# A nanobody against a DUF1330 protein from Methylorubrum extorquens

An arginine on a β-strand is the landmark of this site on the DUF1330 domain-containing protein of Methylorubrum extorquens. Around it lie a second arginine, a loop rich in glycine and alanine, and a helix bearing tyrosine and lysine.

Target: MAKGFWIVRVDVSDAEAYKAYAAANGAAFARFGGRFLVRGGAFEAVAGQARARNVIVEFPSYDDALACWNSDLYQSARALQKGGAEADILVIEGYDGPQPVVSEPSPMPGTASE

Starting nanobody: QVQLVESGGGLVQAGGSLRLSCAASGRTFKNYNMGWFRQAPGKERDIVAAIIPGLLDIYYADSVKGRFTISRDNAKNTVYLQMNSLKPEDTAVYYCNAGSGDDPIEEVFSSWGQGTQVTVSS

The two are predicted to dock like this:
């Protein structure tokens, strides 16, 4: 079963309100099996625009990730932000398919010199 | 790779002030946590202060609250530690560090400077 994820990009404008939210949100993540893979990590904006804080949470499944977002437990914590943060957030399914591999180029048939 | 250079240490009498600087080169640090740590002889390296820009937050150890001020000049890629009302207990080598994550008291090993000695005489 593929994992589910939150990808969260945030600009915080009220540090005290955001700290209250952050202190409260762990209960929801624990309830739905959420695990931080990225939590405010250092970053380089190598192309395009980046928000100041970036978070990735892994869940056992897409359904668990979405259930966490829709839960009263999480939404009560989120309300503590009181508009002190602006975010782009998505819930997304992981990928369990084949990964890229290194392959050697094959000689082209028929590319002999004339 | 990031290079960090601490400066501004020295010998000062108790009650005096010093300002430490940490100049960073090689990368833009506005998106990194920046912190000051110190290590006294025979002791472990302890966090003193940190700036967590993604949270708009500043951390101070209890032993320095109200006496030390951390600040950042993103245009110069430099972090400062203003140390006022210095005590003999503040004697240590002070290190600048660049790191990541939300916990300012967790030791971060992504990049360290060589340190600057601060000695406070009674």
């Amino acid at each position: 079963m593929a994992k589910g994820f939150w990808i969260v990009r945030v600009d915080v404008s009220d540090a005290e309100a955001y700290k209250a939210y952050a202190a409260a949100n762990g209960a929801a993540f624990a309830r739905f099996g959420g695990r931080f893979l990225v939590r405010g990590g250092a970053f380089e904006a190598v192309a395009g625009q980046a928000r100041a804080r970036n978070v990735i949470v892994e869940f056992p499944s897409y359904d668990d990730a979405l259930a966490c977002w829709n839960s009263d437990l999480y939404q009560s914590a989120r309300a503590l932000q009181k508009g002190g943060a602006e975010a782009d957030i998505l819930v997304i399914e992981g990928y369990d398919g084949p990964q890229p591999v290194v392959s050697e180029p094959s000689p082209m048939p028929g590319t002999a010199s004339e | 790779q990031v290079q960090l250079v601490e400066s501004g240490g020295g010998l000062v009498q108790a009650g005096g002030s010093l300002r430490l600087s940490c100049a960073a080169s090689g990368r833009t640090f506005k998106n990194y946590n920046m912190g000051w740590f110190r290590q006294a002889p025979g002791k472990e390296r302890d966090i003193v202060a940190a700036i967590i820009p993604g949270l708009l937050d500043i951390y101070y150890a209890d032993s320095v609250k109200g006496r030390f001020t951390i600040s950042r000049d993103n245009a110069k890629n430099t972090v400062y530690l203003q140390m006022n009302s210095l005590k003999p207990e503040d004697t240590a080598v002070y290190y600048c560090n660049a790191g990541s994550g939300d916990d300012p008291i967790e030791e971060v090993f992504s990049s360290w400077g060589q340190g600057t000695q601060v000695t406070v005489s009674s």

All structures here are computed, as is every verdict on whether a mutation strengthens binding, weakens it or leaves it alone. Numbering runs sequentially along each chain, without an antibody scheme. Mutations are always in the nanobody, and each variant is compared with the template, the best design so far.

## CDR2 and the CDR1 rim

G54S adds a small polar side chain in CDR2, where glycine only grazes target V12, A52 and R53, the landmark arginine. The modelled interface improves greatly. Serine rests against R53 and hydrogen-bonds to it, probably supplying a partner that glycine could not. This becomes the template.

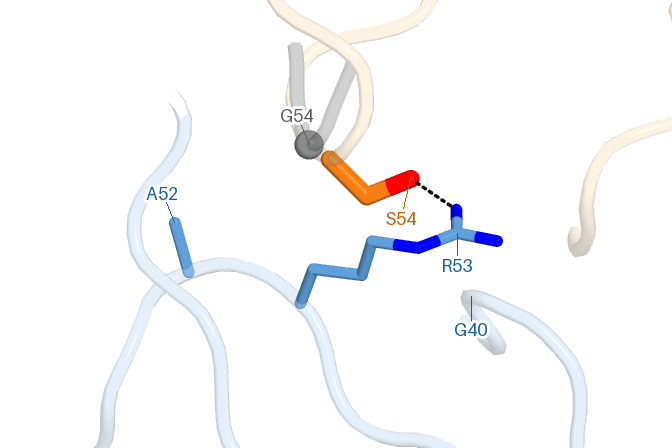
G54S near target G40, A52 and R53, with the old side chain gray, the new one orange and target residues blue. Throughout, dashed lines are the polar contacts of just the one model drawn; the discussion ignores those that don't recur across predictions.

T28N changes a CDR1 threonine that has no consistent contact with the target. It is predicted to be helpful and is carried forward. The asparagine merely brushes target E44, too little to explain the gain.

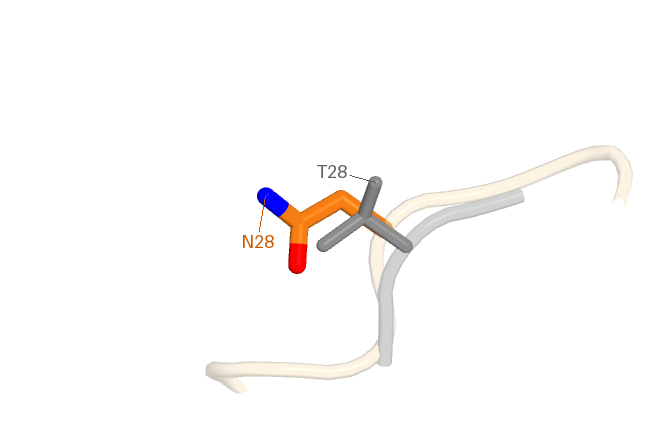
T28N, with no target residue close enough to be drawn.

L55N and L56I together alter the CDR2 leucines, the first lying against target Y18 and R53, the second against V12 and S13. The modelled interface deteriorates sharply, and the nanobody can no longer be placed reliably. Losing hydrophobic cover over Y18 could be responsible, but so could the branched isoleucine.

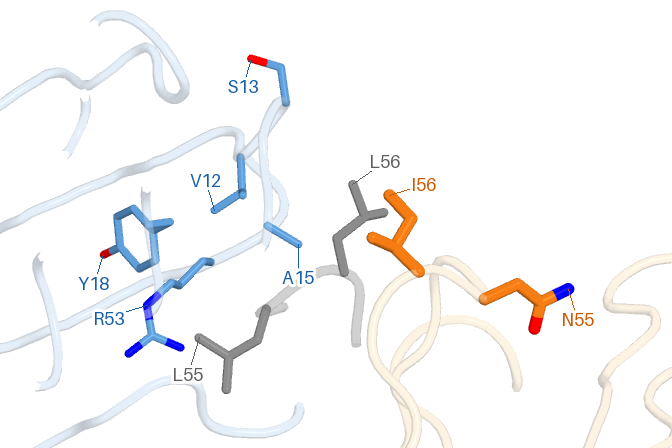
L55N and L56I laid onto the earlier pose, with target V12, S13, A15, Y18 and R53.

## CDR3 and its neighbouring loops

S100V replaces a CDR3 serine that hydrogen-bonds to the backbone of target A42. The prediction is that this is very harmful. Valine, lacking a hydroxyl, finds no lasting contact, and nanobody G101 loses its backbone bond to target G40. Although nanobody N31 gains a bond to the target F43 backbone, the serine's anchor seems to matter more.

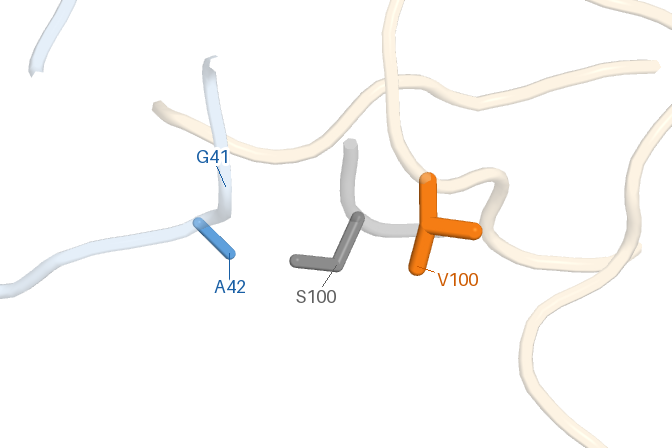
S100V beside target G41 and A42.

N31Y with S100W puts aromatic rings in place of the asparagine lying against target F43 and the serine bonded to target A42. The pair is predicted to be severely harmful, and no dependable binding arrangement emerges. Tryptophan is the likelier culprit, since it removes the same hydroxyl as valine did, though the pairing prevents certainty.

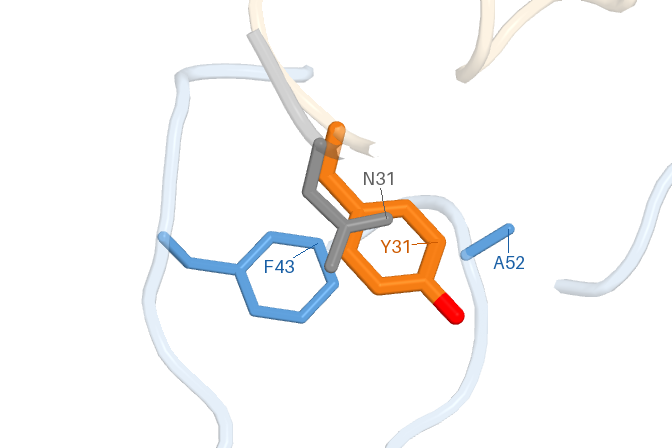
N31Y beside target F43 and A52.

S54G with P104K removes the serine bonded to target R53 and a CDR3 proline with no regular target contact. Here the modelled interface deteriorates badly, leaving the nanobody's position uncertain. Undoing the earlier serine gain plausibly contributes, and losing proline may also loosen CDR3.

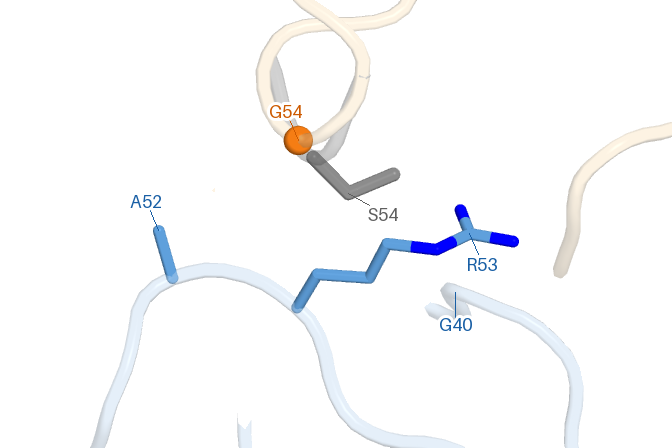
S54G near target G40, A52 and R53.

## Around target F43 and V12

N31W enlarges the residue that leans on target F43. It is predicted to be harmless, with no clear benefit, so the template stays. Tryptophan reaches target A52 as well as F43, and nanobody S54 now meets target G40. There is evidently room for a ring, but filling it earns little.

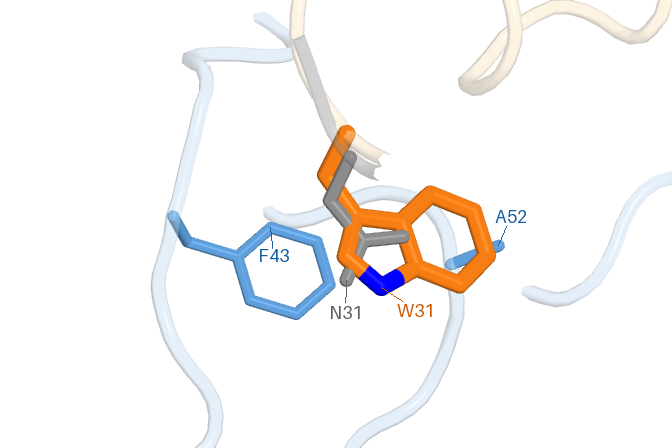
N31W with target F43 and A52.

L56W swaps the leucine against target V12 and S13 for the largest side chain. The modelled interface deteriorates. Tryptophan keeps V12 but gives up S13, while nanobody S54 again picks up target G40. The rigid ring probably fits this spot less well than leucine.

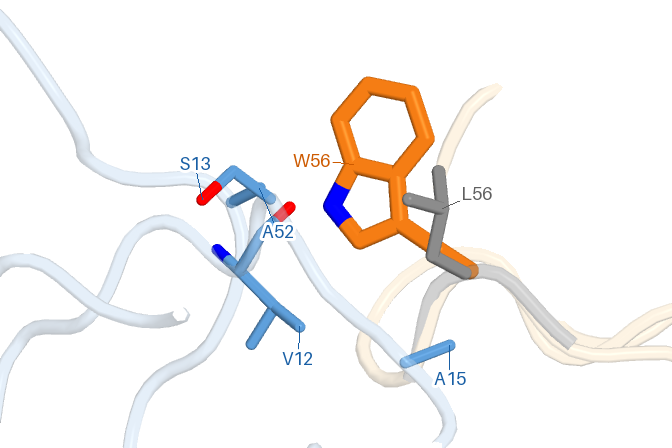
L56W with target V12, S13, A15 and A52.

N31Y and L56N come together, changing the contact with target F43 and the one with V12 and S13. The modelled interface improves, and both enter the template. Y31 spans target F43 and A52, while N56 touches V12 and hydrogen-bonds to its backbone. Nanobody S54 meets target G40, D57 trades close packing with target K19 for A15 and nears the like-charged E16, and D102 packs less against target R39. The new backbone bond is an attractive explanation, but neither mutation is tested alone.

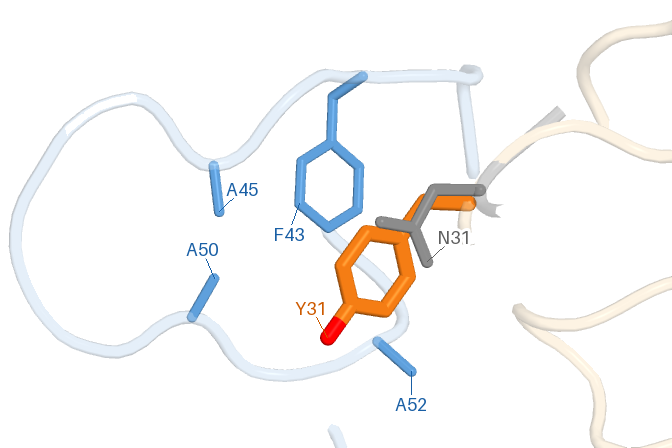
N31Y with target F43, A45, A50 and A52.

## CDR2 between helix and strand

N56K substitutes a long, positive side chain for the asparagine bonded to target V12. It is predicted to be very harmful. The nanobody shifts, lysine finds no stable partner, and nanobody S100 stops packing against target A42. Lysine seems unable to reproduce either asparagine's short hydrogen bond or leucine's compact fit.

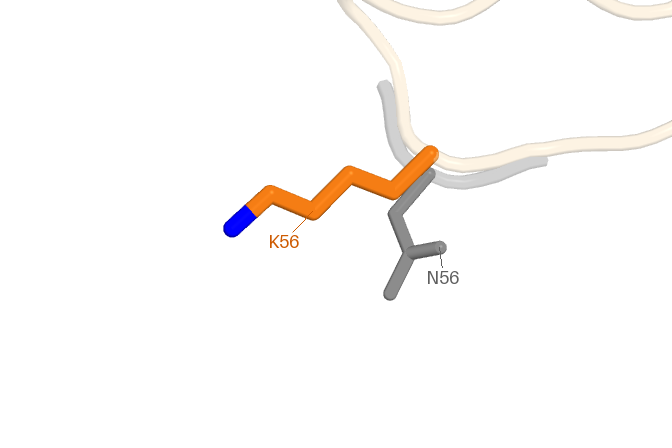
N56K with the old binder laid onto the new pose and no target residue close enough to be drawn.

S54Q lengthens the residue that touches target G40 and bonds to R53. The result is a large deterioration of the modelled interface. Glutamine keeps those contacts and even adds a bond to the G40 backbone, but nanobody N56 loses its packing with target V12, and S100 its bond to target A42. The extra length probably pushes the neighbouring anchors out of place.

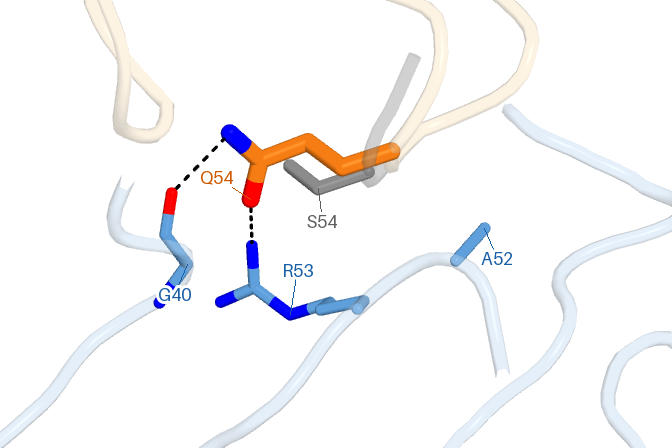
S54Q with target G40, A52 and R53.

L55M offers a more flexible hydrophobic residue where leucine covers target Y18. Predicted binding is essentially unchanged, and leucine stays. Methionine touches target K19 and R53 in addition to Y18, which suggests that covering the tyrosine matters more than reaching beyond it.

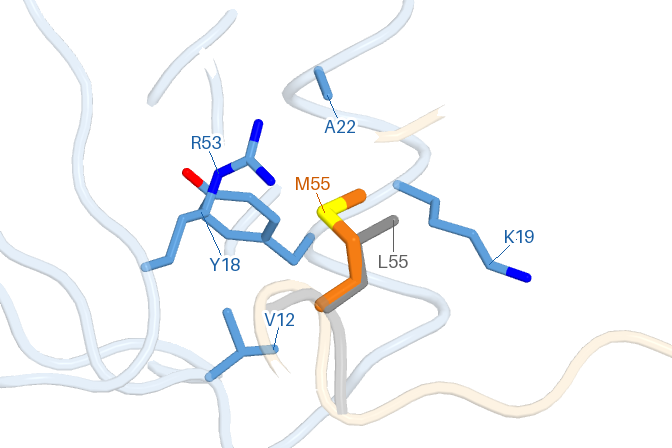
L55M with target V12, Y18, K19, A22 and R53.

## Along the target's glycine loop

Y32L removes the CDR1 ring that sits against target A42. The modelled interface deteriorates markedly. Leucine hardly reaches A42, and the bond between nanobody G101 and target G40 disappears. The tyrosine may both cover the alanine and brace CDR3.

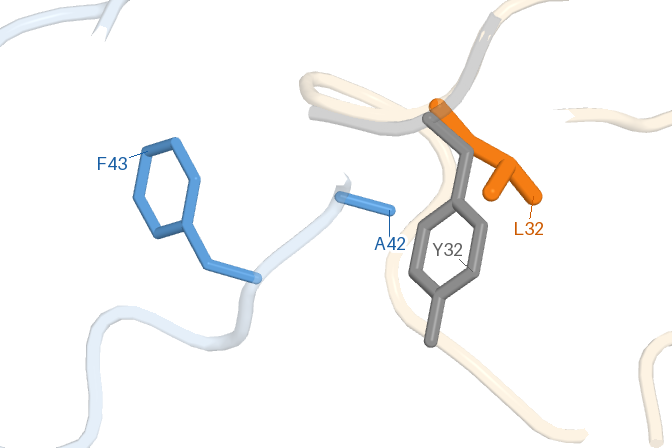
Y32L beside target A42 and F43.

S100T adds a methyl group to the serine that touches target A42 and bonds to its backbone. This is predicted to be harmless, though no better, and serine is retained. Threonine packs less against A42 but preserves the bond. Since the similarly shaped valine fares so poorly, the hydroxyl looks like the essential feature.

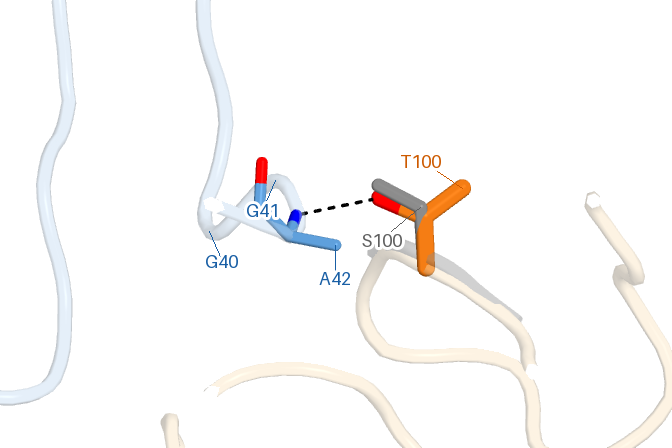
S100T with target G40, G41 and A42.

G101R places a long side chain on the glycine whose backbone bonds to target G40. A strongly harmful effect is predicted. Arginine makes no persistent contact, and nanobody S100 loses its bond to target A42, touching G41 instead. Glycine probably allows the backbones to approach closely, and a positive charge is also an awkward neighbour for target R39.

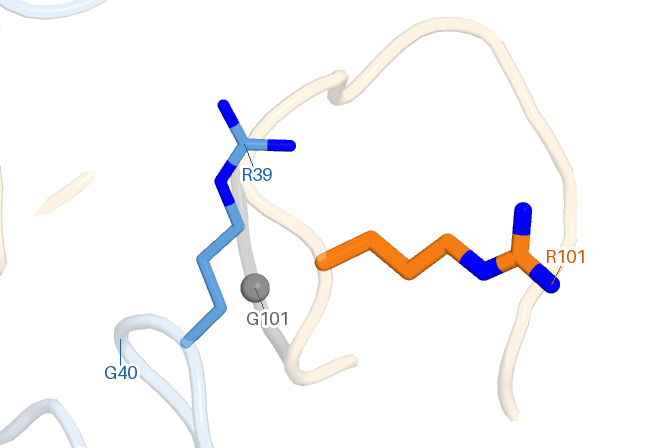
G101R near target R39 and G40.

Y31A with S100D trims the ring spanning target F43 and A52 and puts a charge on the position bonded to A42. Together they make the modelled interface much worse. Alanine retains only F43. Aspartate still bonds to the A42 backbone and touches G41, yet nanobody G101 loses its bond to target G40. Either mutation could be responsible, but the A42 bond alone is apparently insufficient.

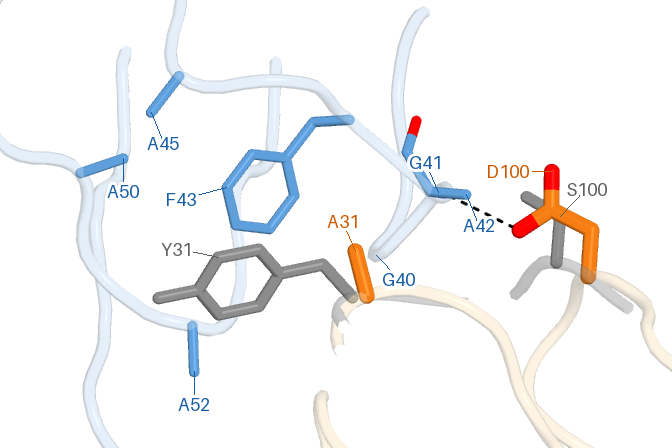
Y31A and S100D with target G40, G41, A42, F43, A45, A50 and A52.

Y32K exchanges the tyrosine against target A42 for a flexible, charged chain. It is predicted to be highly harmful. Lysine only skims A42, and renewed packing of nanobody D57 with target K19 and D102 with target R39 does not compensate. As with leucine, the broad ring seems to be what is missing.

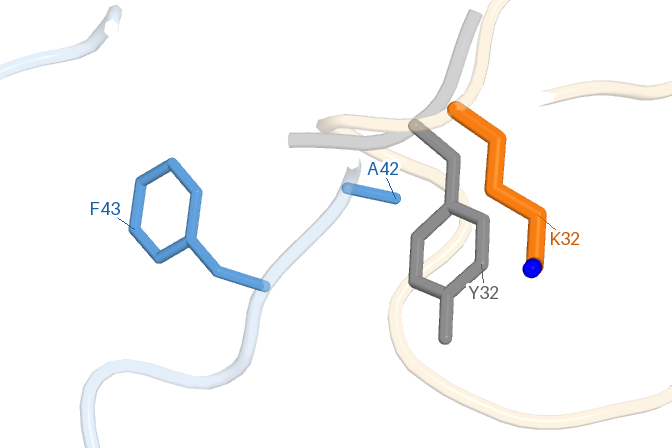
Y32K beside target A42 and F43.

Y32I with D102W changes that same tyrosine and the CDR3 aspartate that forms salt bridges with target R39 and R53. The modelled interface deteriorates steeply. Isoleucine scarcely meets A42, and tryptophan has no settled contact. Nanobody L55 gains target K19, but S54, N56 and S100 loosen their hold on target G40, V12 and A42, respectively. Losing the charge pairing is probably costly, although replacing Y32 could account for much of the damage.

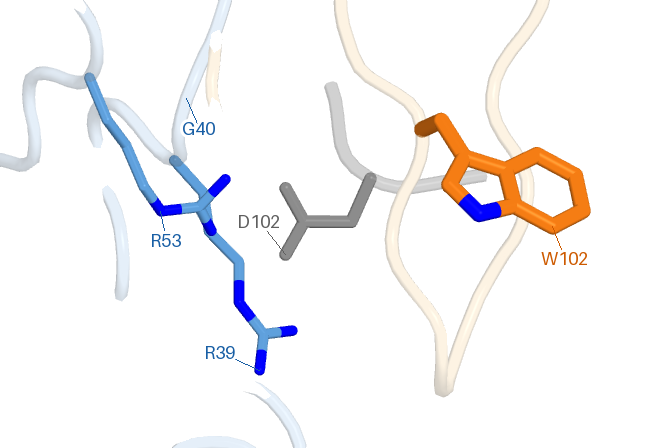
D102W near target R39, G40 and R53.

## The assembled interface

The best design carries T28N, N31Y, G54S and L56N. It is predicted to bind far better than the starting nanobody, and its interface is modelled with moderate confidence.

Final nanobody: QVQLVESGGGLVQAGGSLRLSCAASGRNFKYYNMGWFRQAPGKERDIVAAIIPSLNDIYYADSVKGRFTISRDNAKNTVYLQMNSLKPEDTAVYYCNAGSGDDPIEEVFSSWGQGTQVTVSS

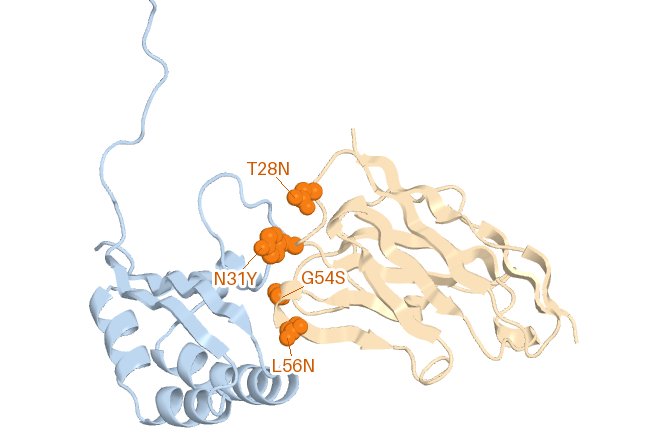
The whole final complex, with the target pale blue, the nanobody pale orange and side chains differing from the start as orange spheres.

The predictions favor a binder that meets this target's exposed backbone with small residues: serine or threonine at 100 for target A42, glycine at 101 for G40, and asparagine at 56, in company with Y31, for V12. Target R53 is best served by a short hydrogen-bonding side chain, serine at 54. It also shares the nanobody's D102 with target R39, while nanobody D57 pairs with target K19, though neither acid is tested alone.

Around these polar anchors, the models prefer tyrosine at 32 over target A42 and accept leucine or methionine at 55 against Y18. Position 31 has room for a ring beside target F43, and asparagine at 28 helps for unclear reasons. They argue against extra bulk at 54 or 101, tryptophan or lysine at 56, and losing the hydroxyl at 100 or the ring at 32. Added contacts offer little here if they disturb the existing backbone bonds.